The starting design is a nanobody directed at methylglyoxal synthase from Alphaproteobacteria, and it meets the target with all three CDR loops and part of its framework. Every structure and outcome described here is a computed prediction, and none has been measured.

Target sequence: MSITLALVAHDRMKPALAEWAARHAAQLAPHRVVATATTGGVLRERNPHLAIRTVKSGPLGGDQQIGGMIAEGEIQALIFFPDPLAPQAHDVDVKALLRIALVYDVPCAFSPATADLLVAGGLLKG

Starting nanobody: DVQLQESGGGLVQAGGSLRLSCAASGSLSSFELVGWWRQAPGKEREFVARIDRSGSTYLADSVKGRFTISIDSAENTLALQMNRLKPEDTAVYYCFAFGRNLYWGQGTQVTVSS

Computed backbone of the complex, before any changes:
């Protein structure tokens, strides 16, 4: 049935995440997306049909808000495309997000290749 | 909690039409998504159509051009108009409303005879 996915990307990876979502638009359509503020903007522009709710930007605590939603069982998958070539001032929040996703055994993908495999594996079939 | 009740299912010949309705105990306009899934015997559930808070609709490819989804705000009902029905559309149709929580109806049977 319908689920909630968290979609997050560092700045340079936001276009790749938006394109990934566009490739899977039909399968994503029945689901709810939660994104950080600037990621959500890029996603909406490329994917006007997605139901997107935004939290704060990553630097302003968006990763912590998503982590809280994971802890409450509100998020069924985390798709997070980090920029492996650029350190972030808020990298500790990213690590905390990844840790809490592991604690609650939330399916995670950190690249388009892995995210495609989650979809092929039936994540979005409900 | 929100309760959803489907109606309008039944038996119809191929090529025919049916209109499903879903009544809600709470305001449908308060949800981010409302729509329909279906499940045929022995098959996985299949997405049919949904409408978001802005009125934007999305229909599955298998029903696009034949089905229309709408909300009647005055009656607080979600509708699925199903035209040019095919035997492949035979299923139990479930209404859903997705906001903070996800709510489902009990389902209504649609049977399309060849």
């Amino acid at each position: 049935m319908s689920i909630t996915l968290a979609l997050v990307a560092h700045d340079r990876m936001k276009p790749a995440l938006a394109e990934w979502a566009a490739r899977h638009a039909a399968q994503l359509a029945p689901h709810r997306v939660v994104a950080t503020a600037t990621t959500g903007g890029v996603l909406r522009e490329r994917n006007p049909h997605l139901a997107i709710r935004t939290v704060k930007s990553g630097p302003l605590g968006g990763d912590q808000q998503i982590g809280g939603m994971i802890a409450e069982g509100e998020i069924q998958a985390l798709i997070f495309f980090p920029d492996p070539l650029a350190p972030q001032a808020h990298d500790v929040d990213v690590k905390a997000l990844l840790r809490i996703a592991l604690v609650y055994d939330v399916p995670c993908a950190f690249s388009p290749a892995t995210a495609d495999l989650l979809v092929a594996g039936g994540l979005l079939k409900g | 909690d929100v309760q959803l009740q489907e109606s309008g299912g039944g038996l119809v010949q191929a090529g025919g039409s049916l209109r499903l309705s879903c009544a809600a105990s709470g305001s449908l306009s308060s949800f981010e998504l409302v729509g329909w899934w279906r499940q045929a015997p022995g098959k996985e559930r299949e997405f049919v159509a949904r409408i978001d808070r802005s009125g934007s609709t999305y229909l599955a490819d298998s029903v696009k051009g034949r089905f229309t989804i709408s909300i009647d705000s005055a009656e607080n009902t979600l509708a699925l108009q199903m035209n040019r029905l095919k035997p492949e559309d035979t299923a139990v149709y479930y209404c859903f409303a997705f906001g903070r929580n996800l709510y489902w109806g009990q389902g209504t049977q649609v049977t399309v005879s060849s």

Residues are numbered sequentially along each chain, without an antibody scheme. In CDR1, E32 forms a salt bridge with target R32, and L33 rests on target H31 and A51. In CDR2, R50 and Y58 engage the patch around target A29 and H49, while in CDR3, F98 and G99 meet target R32. Framework residues W37, R45 and W104 gather at the target's N-terminus, and F47 lies against target P30.

The first round makes the binder mutations S56K and F96Y. S56 only grazes target H49, as F96 does target S2. The variant ranks higher and becomes the running best. K56 now hydrogen-bonds to the backbone of target P48, and Y96 to that of target P30. The longer lysine and the added hydroxyl plausibly bring donors within reach of the main chain, though their contributions cannot be separated.

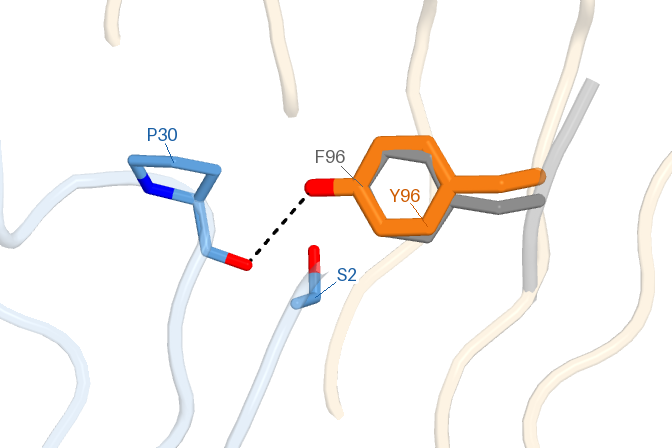
F96Y beside target S2 and P30, with the old side chain gray, the new one orange and target residues blue. These views use one predicted model apiece and draw its polar contacts as dashes; only those that persist from model to model count as bonds in the text.

Round two tries Y58W and N101R. Y58 lies against target A26, A29 and H49 and hydrogen-bonds to the A26 backbone, while N101 has no steady partner. Predicted affinity is far lower, and both mutations are dropped. The variant has no reliable placement, so contacts cannot explain the loss.

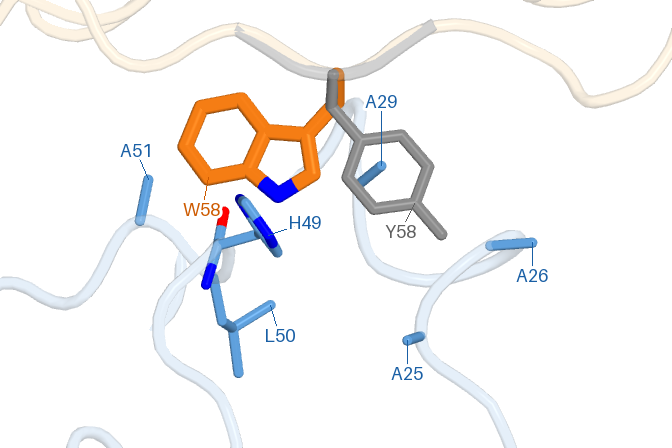
Y58W overlaid on the earlier pose, near target A26, A29 and H49.

Round three pairs Y58W with L33I, altering the same tyrosine and the leucine on target H31 and A51. This variant ranks far lower, and its pose is uncertain. Isoleucine branches nearer the backbone and may fit the leucine's site poorly, but its effect is not isolated.

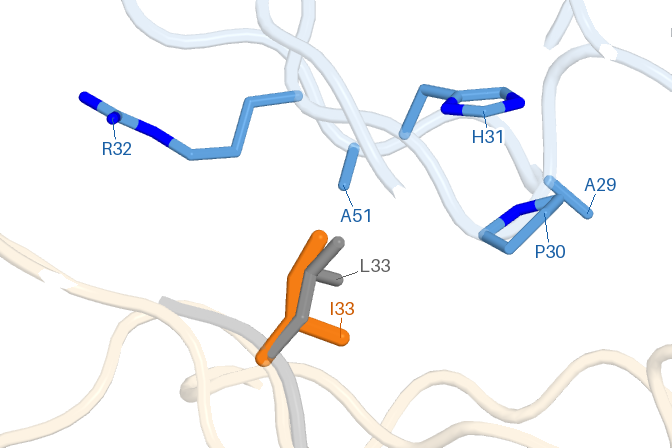
L33I overlaid on the earlier pose, near target H31 and A51.

In round four, E32D and L33F change the salt bridge partner of target R32 and the neighbouring leucine. The predicted effect is strongly negative, with no dependable pose. A shorter acid might struggle to reach the arginine, or the ring might suit the site less well than leucine.

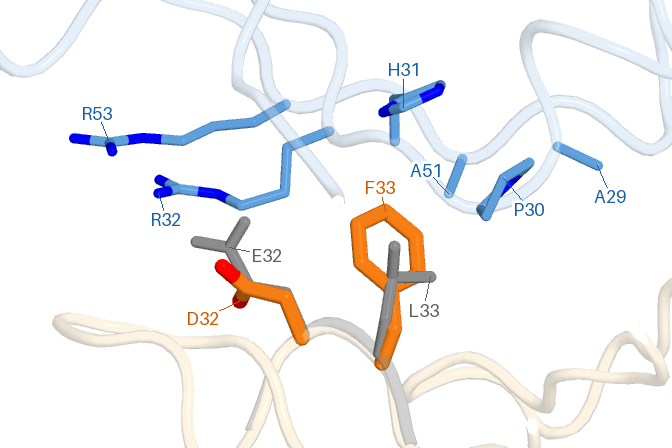
E32D and L33F overlaid on the earlier pose, near target H31, R32 and A51.

Round five introduces R50E and G99L. R50 hydrogen-bonds to the backbone of target A29 and H49, and G99 bonds through its own backbone to target R32. The pair is predicted to diminish binding greatly. No clear pose emerges, but glutamate cannot donate hydrogen bonds as arginine does, and leucine may crowd a close backbone approach.

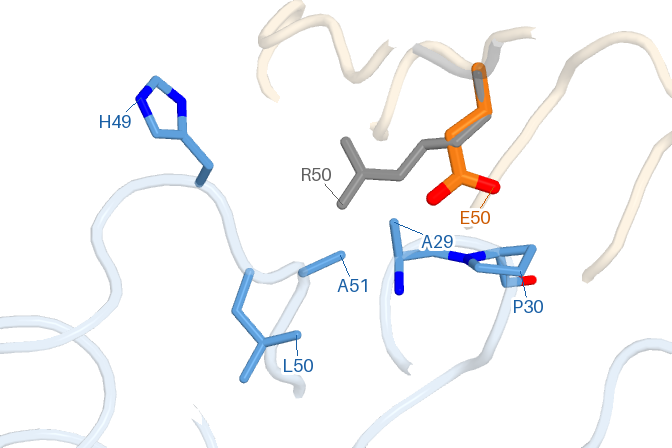
R50E overlaid on the earlier pose, near target A29 and H49.

Round six applies N101R and L102V, still to the design from round one. N101 lacks a steady contact, and L102 brushes target M1 and S2. Predicted binding is improved, and both mutations are carried forward. R101 only skims target R32, and V102 target S2. Elsewhere, Y96 settles against target S2, F98 meets target H31, and the backbone of R100 bonds to target R32, while L33 loses target H31. The benefit may therefore come indirectly, from a resettling of CDR3.

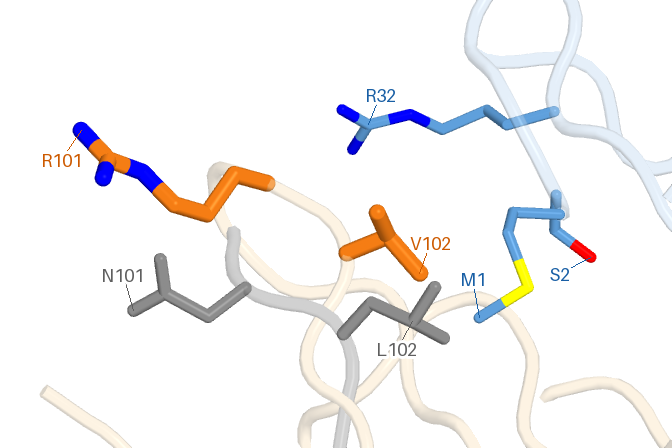
N101R and L102V beside target M1, S2 and R32.

Round seven combines V34A with Y58W. V34 makes no steady target contact, and Y58 lies on target A26, A29 and H49. The variant ranks higher and takes over as the running best. A34 also lacks a steady contact, while W58 keeps the tyrosine's neighbours and adds target A25. The larger ring may cover this helix better. Since Y58W also appears in two much poorer variants, its value may depend on A34 or the altered CDR3.

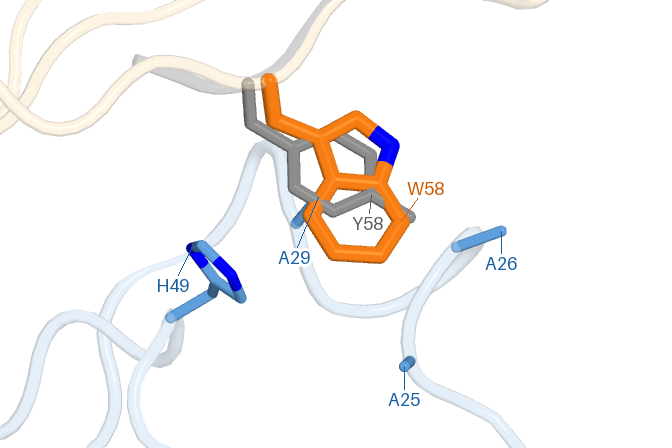
Y58W beside target A25, A26, A29 and H49.

Round eight tests L33N and Y96W. L33 once again touches both target H31 and A51, while Y96 contacts target S2 and bonds to the P30 backbone. Predicted affinity is much lower, and the binder cannot be placed with confidence. Possible causes are a polar amide in place of a hydrophobic contact and the loss of the tyrosine hydroxyl.

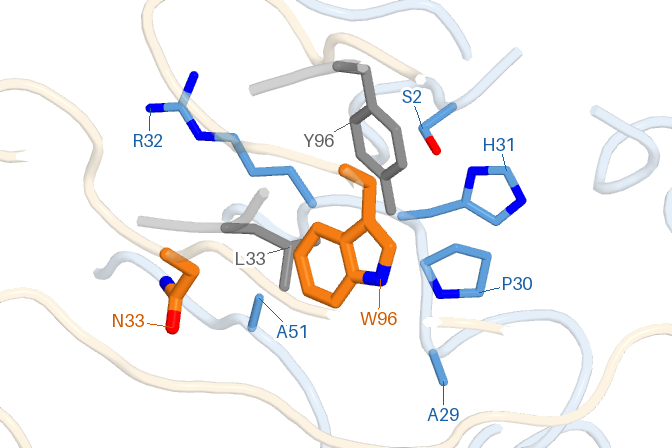
L33N and Y96W with target S2, P30, H31 and A51.

In round nine, L33F accompanies R101G, replacing the same leucine and an arginine that lightly touches target R32 and E72. The design ranks far lower. F33 retains target H31 and A51 and adds R32, which G101 still grazes. The contacts do not explain the drop, and they show that touching more of the target need not improve a design.

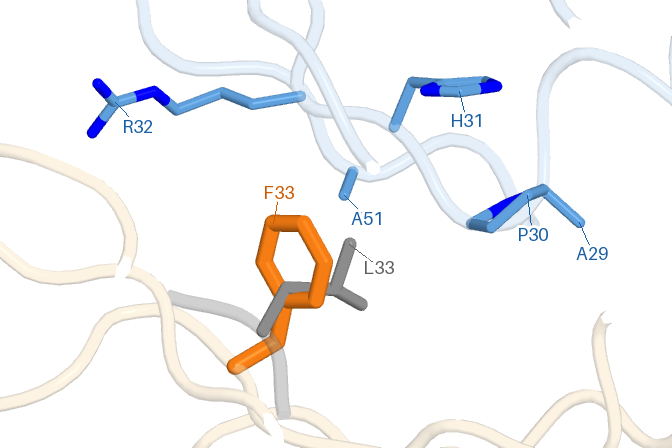
L33F beside target H31, R32 and A51.

Round ten makes G99A and R101H. The G99 backbone by now bonds to both target R32 and R53, whereas R101 remains peripheral. Predicted binding is sharply reduced, leaving no trustworthy pose. Even a methyl group may disturb a loop shape that relies on glycine, although the histidine could also contribute.

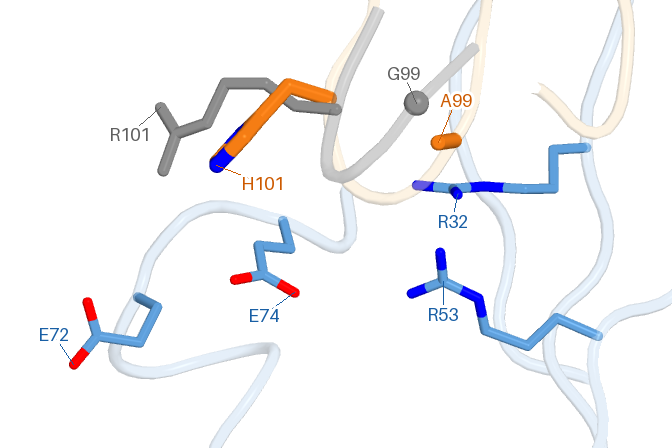
G99A and R101H overlaid on the earlier pose, near target R32, R53 and E72.

Round eleven joins Y96F to R101G, at the tyrosine bonded to target P30 and the arginine near target R32 and E72. A large negative effect is predicted, and the pose is unresolved. Phenylalanine lacks the hydroxyl for that bond, which fits round one, but glycine may also loosen the loop.

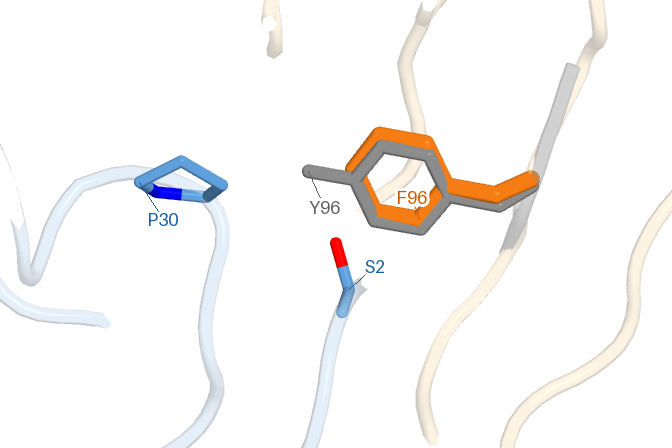
Y96F overlaid on the earlier pose, near target S2 and P30.

Round twelve tries L33F with R101K, changing the residues beside target H31 and A51 and beside target R32 and E72, respectively. The variant ranks far below the running best. F33 again adds target R32, which K101 just reaches. Keeping the positive charge does not rescue the design, casting suspicion on phenylalanine, though a specific need for arginine remains possible.

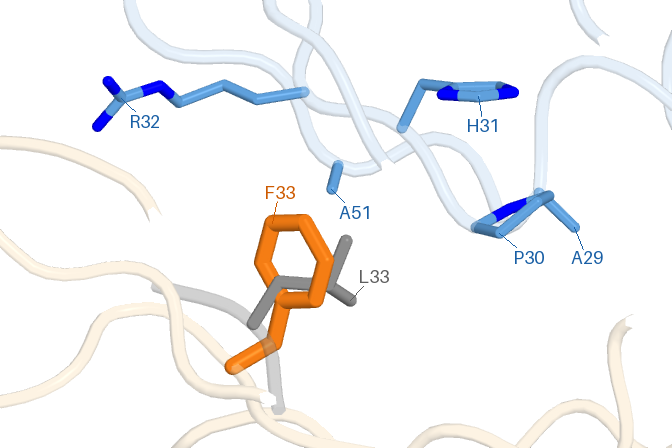
L33F with target H31, R32 and A51.

In round thirteen, L33V and G99S alter the contact with target H31 and A51 and the residue bonded to target R32 and R53. Predicted affinity is far lower, with no settled pose. Valine may be too short for the site, and serine may restrict the backbone.

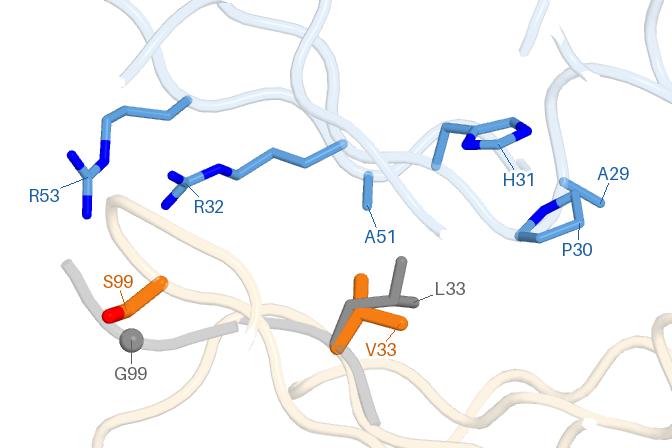
L33V and G99S overlaid on the earlier pose, near target H31, R32, A51 and R53.

Round fourteen brings G99V and R101I to the same glycine and to the arginine skirting target R32 and E72. Together they are predicted to diminish binding severely. The placement is uncertain, but beta-branched residues could hinder the loop from presenting its backbone to the target arginines.

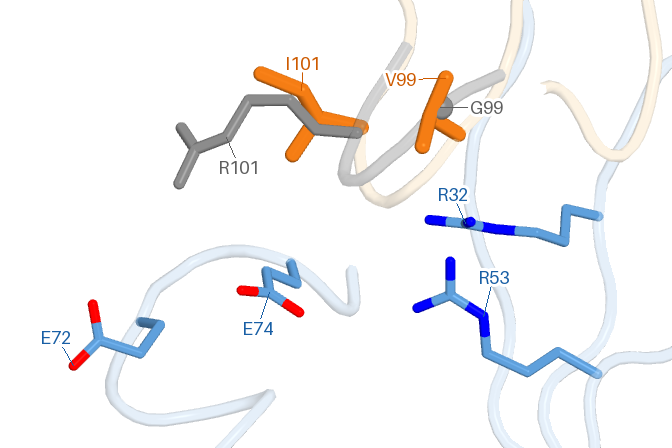
G99V and R101I overlaid on the earlier pose, near target R32, R53 and E72.

Round fifteen makes F98Q and R101G. F98 sits against target S2, I3 and R32, and R101 has only its glancing contacts. The variant ranks much lower and lacks a credible pose. Glutamine probably cannot replace the ring's flat hydrophobic face, although the loss of R101 confounds that reading.

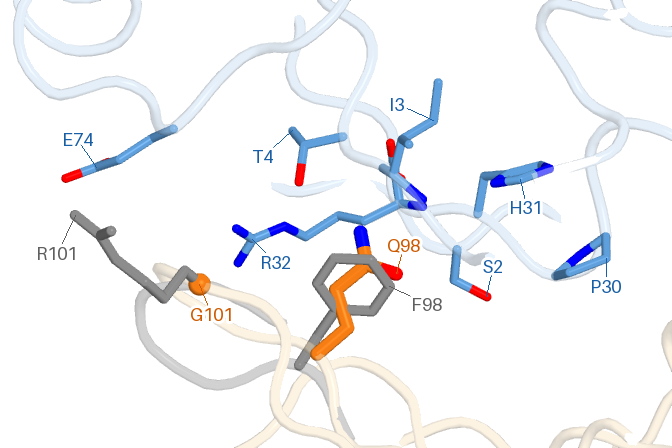
F98Q and R101G overlaid on the earlier pose, near target S2, I3 and R32.

In round sixteen, Y96W and F98W enlarge the ring by target S2 and P30 and the ring by target S2, I3 and R32. Predicted binding is greatly reduced, and no firm pose is found. Two tryptophans may be too bulky here, and the Y96 hydroxyl is lost as well.

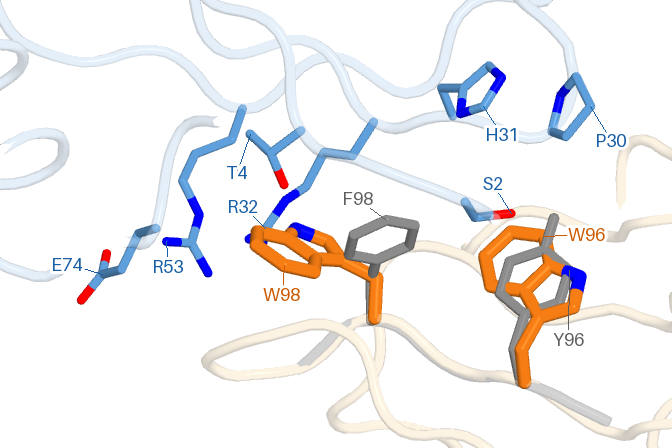
Y96W and F98W overlaid on the earlier pose, near target S2, P30 and R32.

Round seventeen tests R50I and V102I. R50 bonds to the backbone of target A29 and H49, while V102 brushes target S2. The predicted effect is strongly negative, with the pose left undefined. Loss of the arginine's hydrogen bonds is a plausible cause shared with R50E, though neither round isolates it.

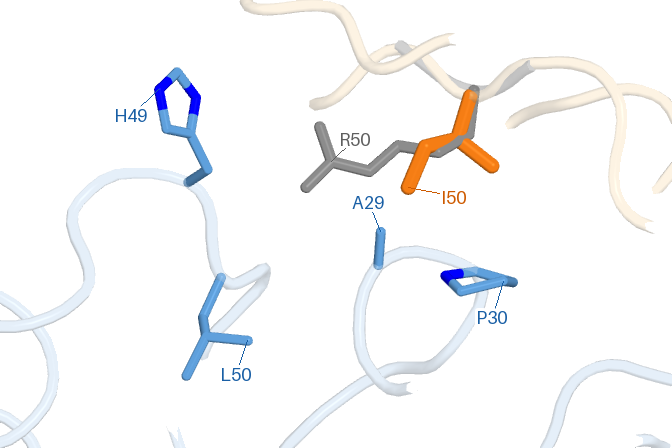
R50I overlaid on the earlier pose, near target A29 and H49.

The best design overall comes from round seven and carries V34A, S56K, Y58W, F96Y, N101R and L102V. It ranks far higher than the start, and its interface is predicted with confidence.

Final nanobody: DVQLQESGGGLVQAGGSLRLSCAASGSLSSFELAGWWRQAPGKEREFVARIDRSGKTWLADSVKGRFTISIDSAENTLALQMNRLKPEDTAVYYCYAFGRRVYWGQGTQVTVSS

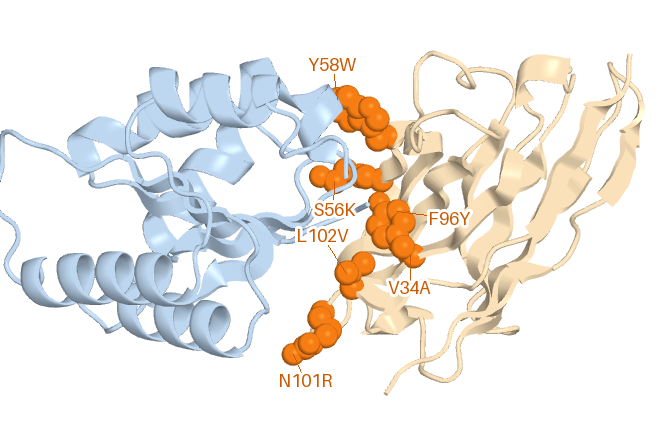
The final complex, with the target pale blue, the binder pale orange and side chains that differ from the start as orange spheres.

Against this target, the predictions favor a binder that offers hydrogen bonds to exposed backbone: R50 to target A29 and H49, K56 to target P48, and Y96 to target P30. They also favor well-sized hydrophobic side chains, with leucine at 33, phenylalanine at 98 and, in the final context, tryptophan at 58, while framework W37, F47 and W104 cover the target's N-terminus and P30. Target R32 and R53 are met by the acid of binder E32 and the backbone of G99, and binder R100 forms a salt bridge with target E74.

Because the mutations come in pairs, the cautions for single positions are inferences. The predictions argue against replacing binder L33 or R50, giving G99 a side chain, removing the Y96 hydroxyl, or making F98 polar or larger. They also favor keeping R101 once it is in place, despite its faint contacts.